# Minibinder variants against a plant trafficking protein particle complex subunit

The binder covered a mostly helical surface on a trafficking protein particle complex subunit from Mesangiospermae. This surface ran from an exposed leucine, through a cluster of histidines, to an acidic patch, with a loop alongside. All effects on binding described here were predictions, made by evaluating computer-built structures, and neither structures nor outcomes were measured.

Target sequence: MIVCVAVVGHQNNPLYLQSFTEADDALKLHHIVHCSLDVIDERVNNPKRSAPTLNETFLGLLYPTENYKVYGYLTNTKVKFIMVTTDLDVKDADARNFFRKFHAAYVDAVSNPFHVPGKKIASRSFGSRVSTIVKSFGAGTTV

Starting binder sequence: SLVRLTRRLINLIPSPEIRRSKFYYFGFYLSYLRKSPSYKKMFKKFIRRLRRKTIIYIRRLVKSKKRRRRLIRRARILERRIIRILN

Predicted structure:
């Protein structure tokens, strides 16, 4: 079950944060996002990497906790997507599919001519579309 | 004061982008601490994490070995003073 999703701008400014559980408070969710951004920075800027710079990539599991796992995705414009789930047996294919749909929803929302680049996403259709994507999480599992 | 010392710790980070992000989250954690002392444990976690990351950024972005050592020592001193205030 996805409990939280976030969109974070290239300057690590939060653009969108949505909880899907009634139990989470704002401090806990922002703490999770803050920790996730540090992990993403460490992976992108690891000095031991011999591989080329990441372009657009599924970062996979950023860090586990006892009760949930945190997954990340980095766009070529350095926008970060974060997904927090209580499902401890998430398949990579399902997580990749989630981020593909989430990224598509983001692109549609920021392509709106009234959207201000680099500012919070206020679109109600984006929020509704994200909720649909979250509800469908794991529905496409092959095994 | 807590605010002044935390600002000094963040300001050791050489990158303006990273400093802006840390100031954003500092403001958020501070607003909760001001509501209730029950958030003190989470704020201490933020400070310890901030010191760790500040040292990583200093090592990555500051080329002078002498300047790195001085800044790292300063970061640890600031963390200890902040934690003392929170205790």
């Amino acid at each position: 079950m996805i409990v939280c999703v976030a969109v974070v701008g290239h300057q690590n400014n939060p653009l969108y944060l949505q909880s899907f559980t009634e139990a989470d408070d704002a401090l806990k969710l922002h703490h999770i996002v803050h920790c996730s951004l540090d992990v993403i920075d460490e992976r992108v800027n690891n000095p031991k990497r011999s591989a080329p710079t990441l372009n657009e990539t599924f970062l996979g599991l950023l860090y586990p906790t006892e009760n949930y796992k945190v997954y990340g995705y980095l766009t070529n414009t350095k926008v970060k997507f974060i997904m927090v789930t209580t499902d401890l047996d998430v398949k990579d294919a399902d997580a990749r599919n989630f981020f593909r749909k989430f990224h598509a929803a983001y692109v549609d929302a920021v392509s709106n001519p009234f959207h201000v680049p680099g500012k919070k996403i206020a679109s109600r259709s984006f929020g509704s579309r994200v909720s649909t994507i979250v509800k469908s999480f794991g529905a496409g599992t092959t095994v | 004061s807590l605010v002044r010392l935390t600002r000094r710790l963040i300001n050791l980070i050489p990158s303006p982008e990273i400093r802006r992000s840390k100031f954003y989250y500092f403001g958020f954690y501070l607003s909760y601490l001001r509501k209730s002392p029950s958030y003190k444990k989470m704020f201490k976690k933020f400070i310890r994490r901030l010191r760790r990351k500040t040292i990583i950024y200093i090592r990555r972005l500051v080329k002078s070995k002498k300047r790195r050592r001085r800044l790292i020592r300063r970061a640890r001193i600031l963390e200890r003073r902040i934690i003392r205030i929170l205790n």

The 87-residue binder faced the target with its second and third helices. Each variant was made from the running best and compared with it, beginning with the starting design.

1. Swapping binder Tyr25 to Arg was predicted to be harmful. In the second helix, the tyrosine had rested against target His34 and Leu37, whereas the arginine variant could not be placed reliably. A flexible, charged side chain was probably a poor substitute for a ring on this partly nonpolar surface.

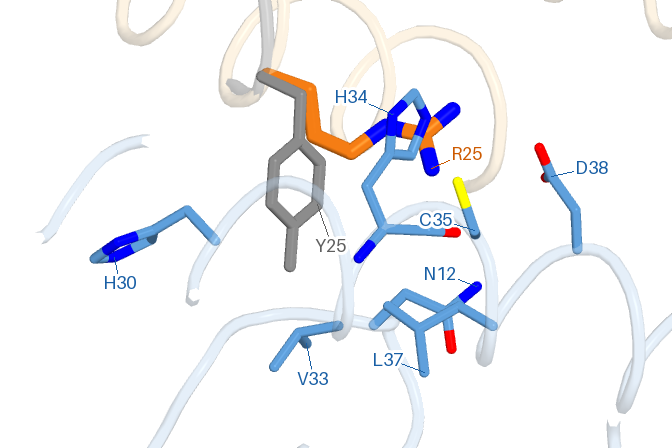
Tyr25 to Arg, overlaid on the earlier pose, with the old side chain gray, the new one orange and target residues, including His34 and Leu37, blue. Each close-up shows one of several predicted models, with close polar atoms joined by dashes; the discussion ignores those that don't recur across predictions.

2. With Tyr25 to Gln, predicted binding was weaker. The model gave no dependable arrangement of the complex. Glutamine is neutral, so the loss of the ring against target His34 and Leu37 seemed a better explanation for both swaps than charge alone.

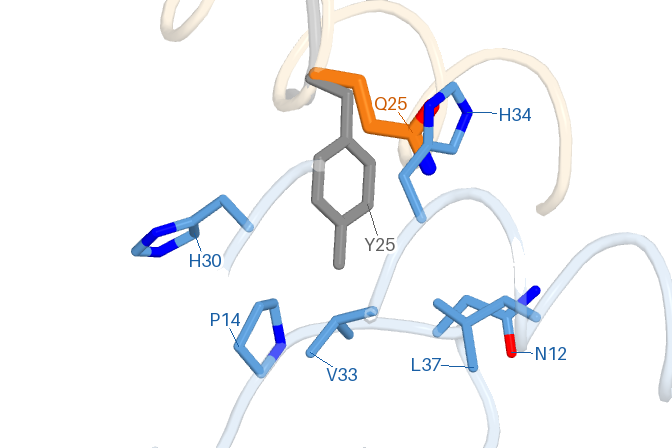
Tyr25 to Gln, overlaid on the earlier pose, near target Val33, His34 and Leu37.

3. Ile56 to His, in the binder's third helix, was predicted to be harmless. Both side chains only grazed target Glu42, which suggested that their chemistry mattered little there. The running best kept isoleucine.

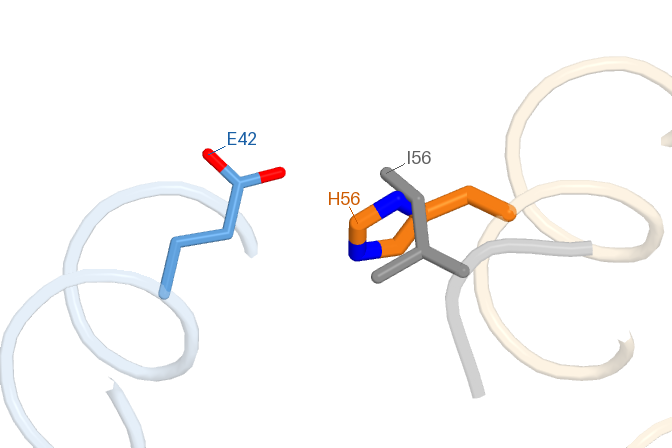
Ile56 to His beside target Glu42.

4. Predicted binding was about the same after Tyr39 to His in the third helix. The smaller ring still lay against target Leu27. Elsewhere, binder Arg60 lost its salt bridge to target Asp41 without an evident net cost. The swap was not carried forward.

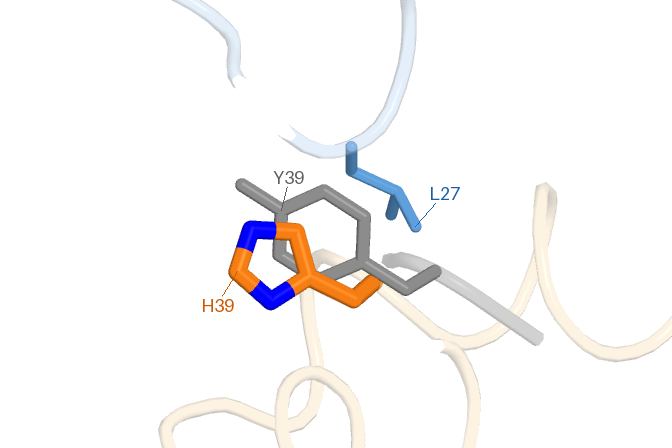
Tyr39 to His beside target Leu27.

5. Phe28 to Asn, in the second helix, left predicted binding essentially unchanged. Phenylalanine had leaned on target Leu27 and His30, while asparagine hydrogen-bonded to His30. The polar contact may have offset the lost packing. Phenylalanine was retained.

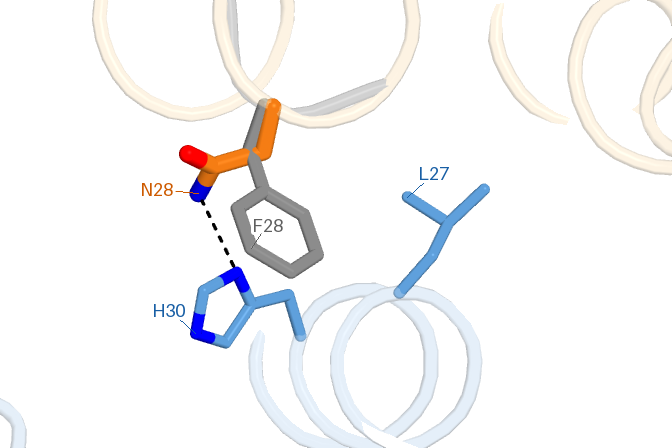
Phe28 to Asn near target Leu27 and His30, with the old binder overlaid on the new pose.

6. Changing Tyr32 to Ile in the second helix weakened predicted binding. Tyrosine had covered part of target Leu27, and the variant's placement was uncertain. Isoleucine is also hydrophobic, but its shorter, branched shape may have matched that surface less well.

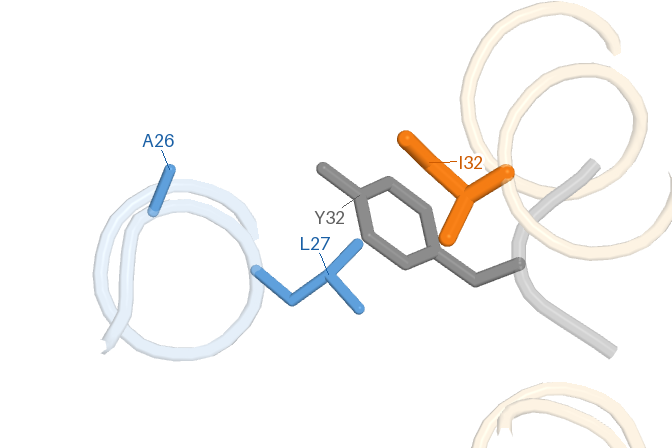
Tyr32 to Ile near target Ala26 and Leu27.

7. Arg49 to His, in the third helix, was predicted to be helpful, and this variant became the running best. Arginine had touched target Cys35 and formed a salt bridge with Asp38. Histidine fitted against both and hydrogen-bonded to Asp38, suggesting that a compact polar ring suited the spot. Other gains may have contributed: binder Lys22 packed against target His34, binder Met42 reached target Lys28, and binder Tyr57 hydrogen-bonded to target Asp38.

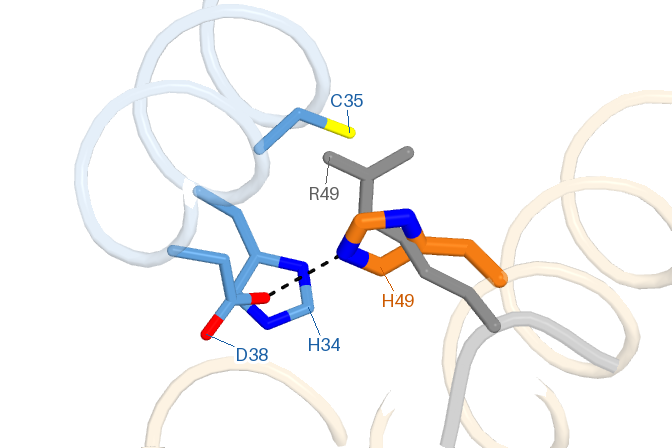
Arg49 to His near target His34, Cys35 and Asp38.

8. Predicted binding was weaker with Arg60 to Ala, farther along the third helix. Arginine had paired with target Asp41, a salt bridge that alanine cannot make. That loss was a plausible cause, although the new complex was too uncertain to inspect.

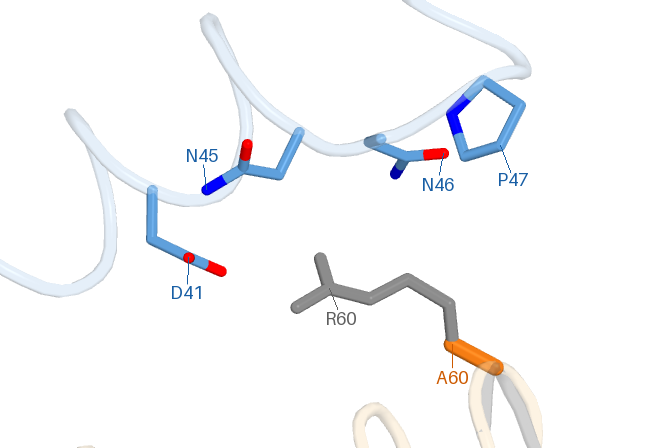
Arg60 to Ala, overlaid on the earlier pose, near target Asp41, Asn45 and Asn46.

9. Arg60 to Met was predicted to be very harmful. No trustworthy binding geometry emerged. Methionine offers much of arginine's length but no charge to pair with target Asp41, so reach alone appeared insufficient. The contacts did not explain why the penalty exceeded that of alanine.

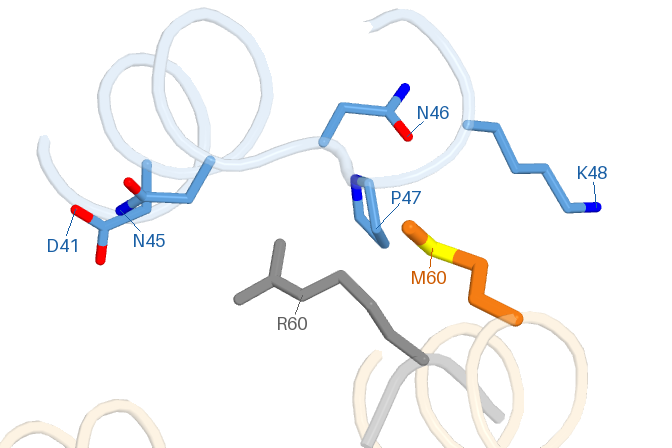
Arg60 to Met near target Asp41, Asn45 and Lys48.

10. Swapping Tyr32 to Met gave weaker predicted binding. The ring that had met target Leu27 was gone, and the model could not settle the binder's position. A flexible hydrophobic chain apparently did not replace the ring, just as a branched one had not.

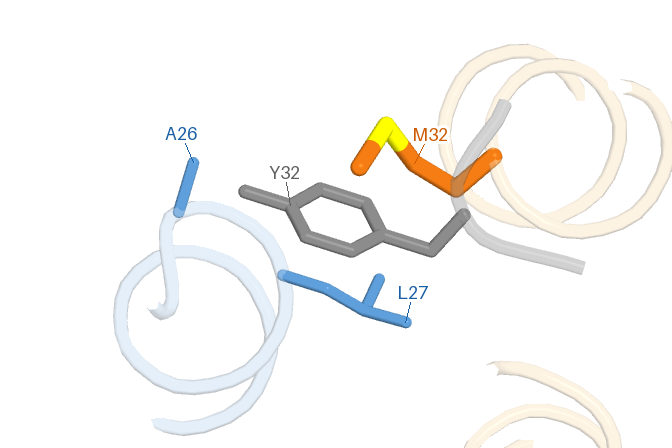
Tyr32 to Met near target Ala26 and Leu27.

11. After Tyr25 to Asn, predicted binding was far weaker. How this variant sat on the target remained unresolved. Asparagine was the shortest replacement tried here, and perhaps the least able to cover target His34 and Leu37 as tyrosine had.

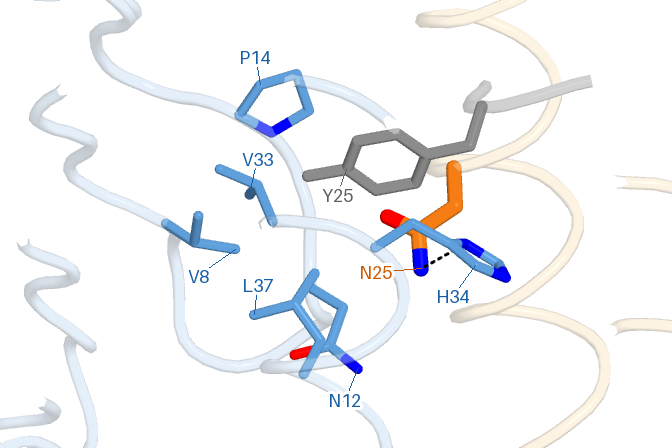
Tyr25 to Asn near target Pro14, Val33, His34 and Leu37.

12. Glu17 to Leu, in the second helix, was predicted to be harmless. Either residue touched target Gln11, so this peripheral contact seemed indifferent to charge. Glutamate stayed in the running best.

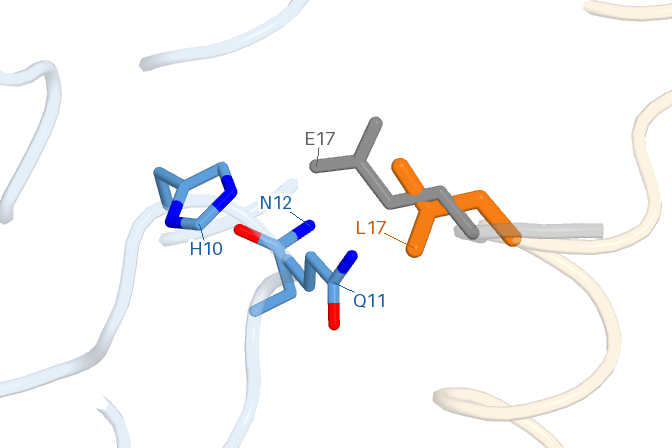
Glu17 to Leu near target His10, Gln11 and Asn12.

13. The Met42 to Ser swap in the third helix was predicted to be harmful. Methionine had stretched across target Leu27, Lys28 and His31. The variant yielded no reliable contacts, but a small, polar serine was probably unable to fill the same space.

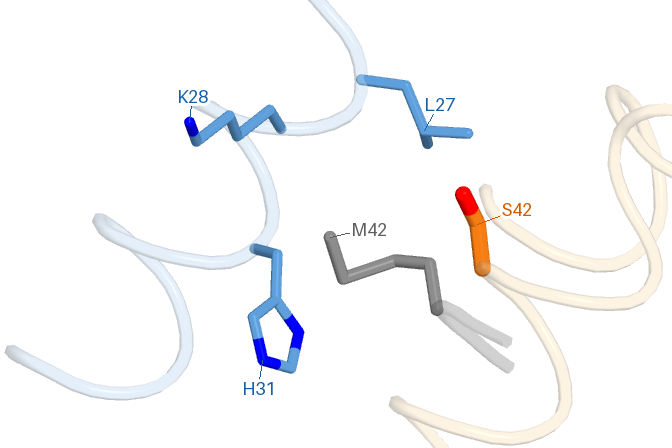
Met42 to Ser near target Leu27, Lys28 and His31.

14. With Lys53 to Arg in the third helix, predicted binding was stronger. Lysine had lain against target Asp38 and formed a salt bridge with Glu42. Arginine kept those contacts and added a salt bridge to Asp38 and a hydrogen bond to its backbone, probably because its broad charged tip could engage both acids. The swap joined His49 in the running best.

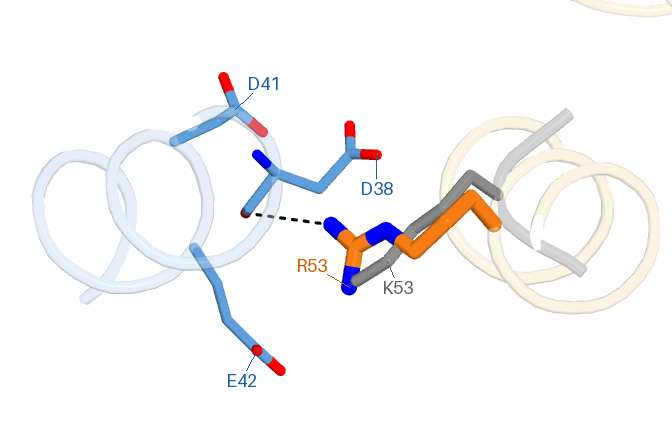
Lys53 to Arg near target Asp38, Asp41 and Glu42.

15. Arg53 to Trp made predicted binding far stronger and was carried forward. Tryptophan gave up arginine's salt bridges and backbone hydrogen bond, and instead spread over target Asp38, Val39 and Glu42. Covering the valine and the carbon portions of the acids was apparently worth more than pairing charges. The binder also gained hydrogen bonds from Tyr25 to the backbone of target Asn12 and from Tyr29 to target His34, while its Tyr57 settled against target Asp38.

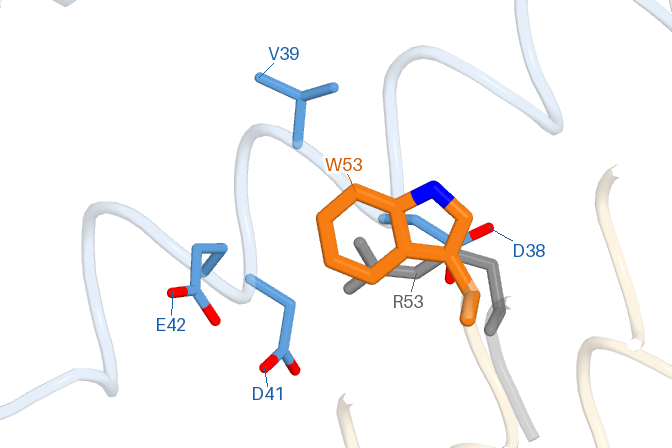
Arg53 to Trp near target Asp38, Val39 and Glu42.

16. Tyr32 to Leu was predicted to be very harmful. Leucine still met target Leu27, but binder Tyr25 lost its hydrogen bond to the target's Asn12 backbone and its contacts with target Pro14 and Val33. The ring at position 32 may therefore have helped to seat the whole second helix.

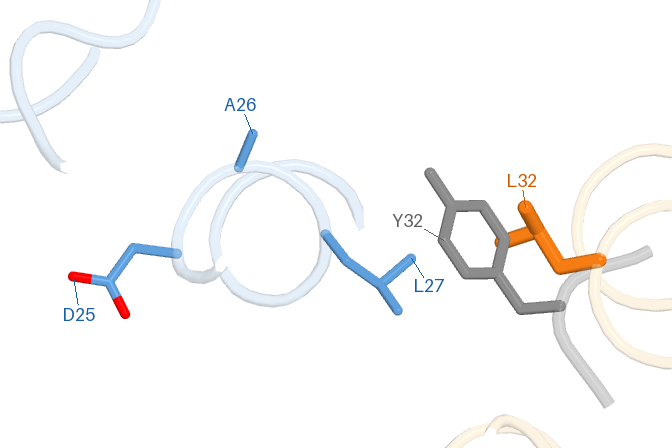
Tyr32 to Leu near target Asp25, Ala26 and Leu27.

17. Predicted binding held about level with Tyr29 to Gln in the second helix. Glutamine stayed against target Leu27 but lacked tyrosine's packing with target His31 and its hydrogen bonds to His31 and His34. The contacts did not explain this tolerance. Tyrosine was kept.

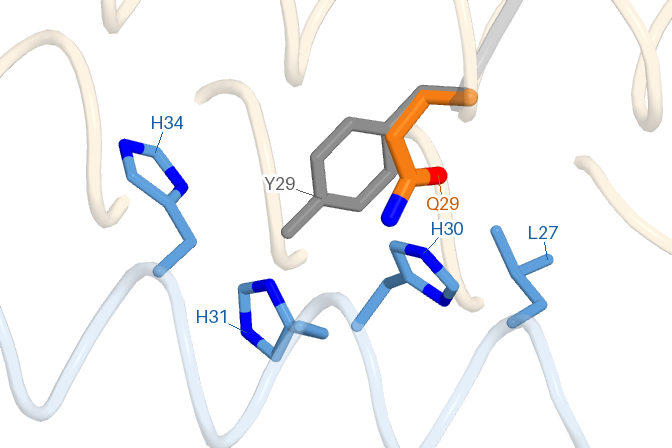
Tyr29 to Gln near target Leu27, His31 and His34.

18. Tyr32 to Ile, now in the binder carrying His49 and Trp53, again weakened predicted binding. This time isoleucine could be seen touching target Leu27, as tyrosine had. That contact alone did not account for the difference, which may have reflected side-chain size and shape.

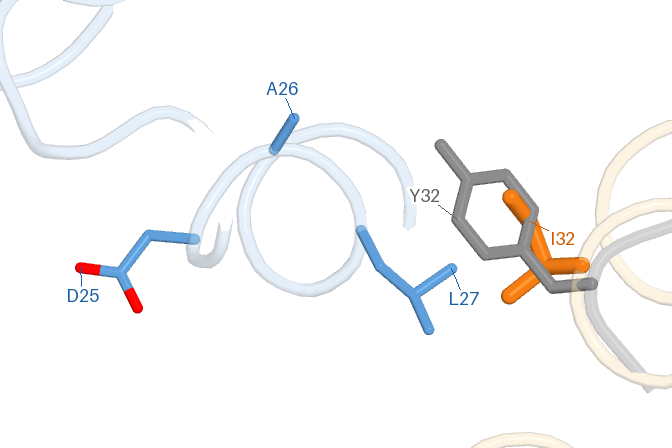
Tyr32 to Ile near target Asp25, Ala26 and Leu27.

19. Changing Arg60 to Lys was predicted to be harmful. In the running best, arginine bridged to both target Asp41 and Glu42, whereas lysine paired only with Asp41. Binder Tyr25 also lost contact with target Pro14 and Val33. Arginine's reach and forked tip seemed to matter in addition to its charge.

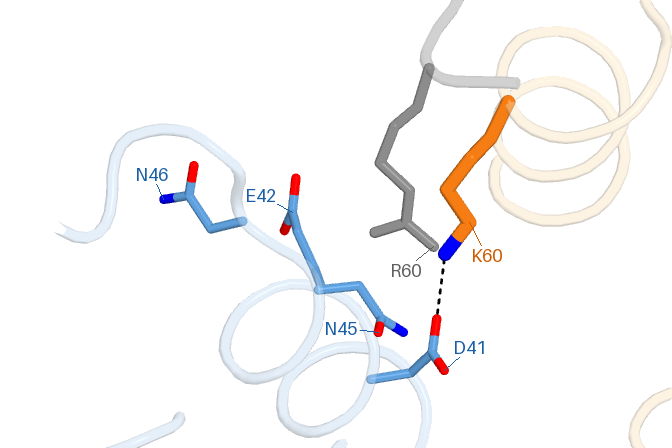
Arg60 to Lys near target Asp41, Glu42 and Asn45.

The best design overall was variant 15, which differed from the start by Arg49 to His and Lys53 to Trp. Its predicted binding was far stronger than that of the starting design, and its interface was modelled with confidence.

Final binder sequence: SLVRLTRRLINLIPSPEIRRSKFYYFGFYLSYLRKSPSYKKMFKKFIRHLRRWTIIYIRRLVKSKKRRRRLIRRARILERRIIRILN

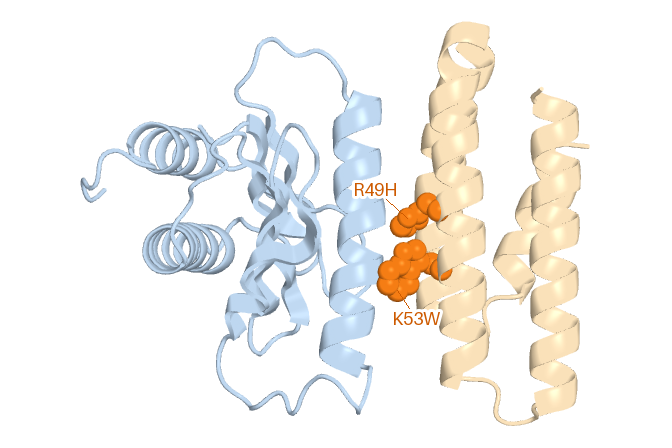
The whole final complex, with the target pale blue, the binder pale orange and the side chains that differ from the start as orange spheres.

Along the binder's second helix, the predictions favored aromatic rings at positions 25 and 32. Tyr25 covered target Pro14, Val33, His34 and Leu37 and bonded to the Asn12 backbone, while Tyr32 lay against target Leu27. Along the third helix, they favored a long hydrophobic Met42 across target Leu27, Lys28 and His31, a compact polar His49 at target Cys35 and Asp38, a broad Trp53 over target Asp38, Val39 and Glu42, and Arg60 to pair with target Asp41 and Glu42. Binder positions 17, 28, 29, 39 and 56 each tolerated the one swap tried.

The predictions argued against polar or charged replacements for the ring at binder position 25, aliphatic side chains at 32, serine at 42, and alanine, methionine or even lysine at 60. They also argued against meeting every target acid with a positive charge: arginine was preferred at position 60, but rings were preferred at 49 and 53.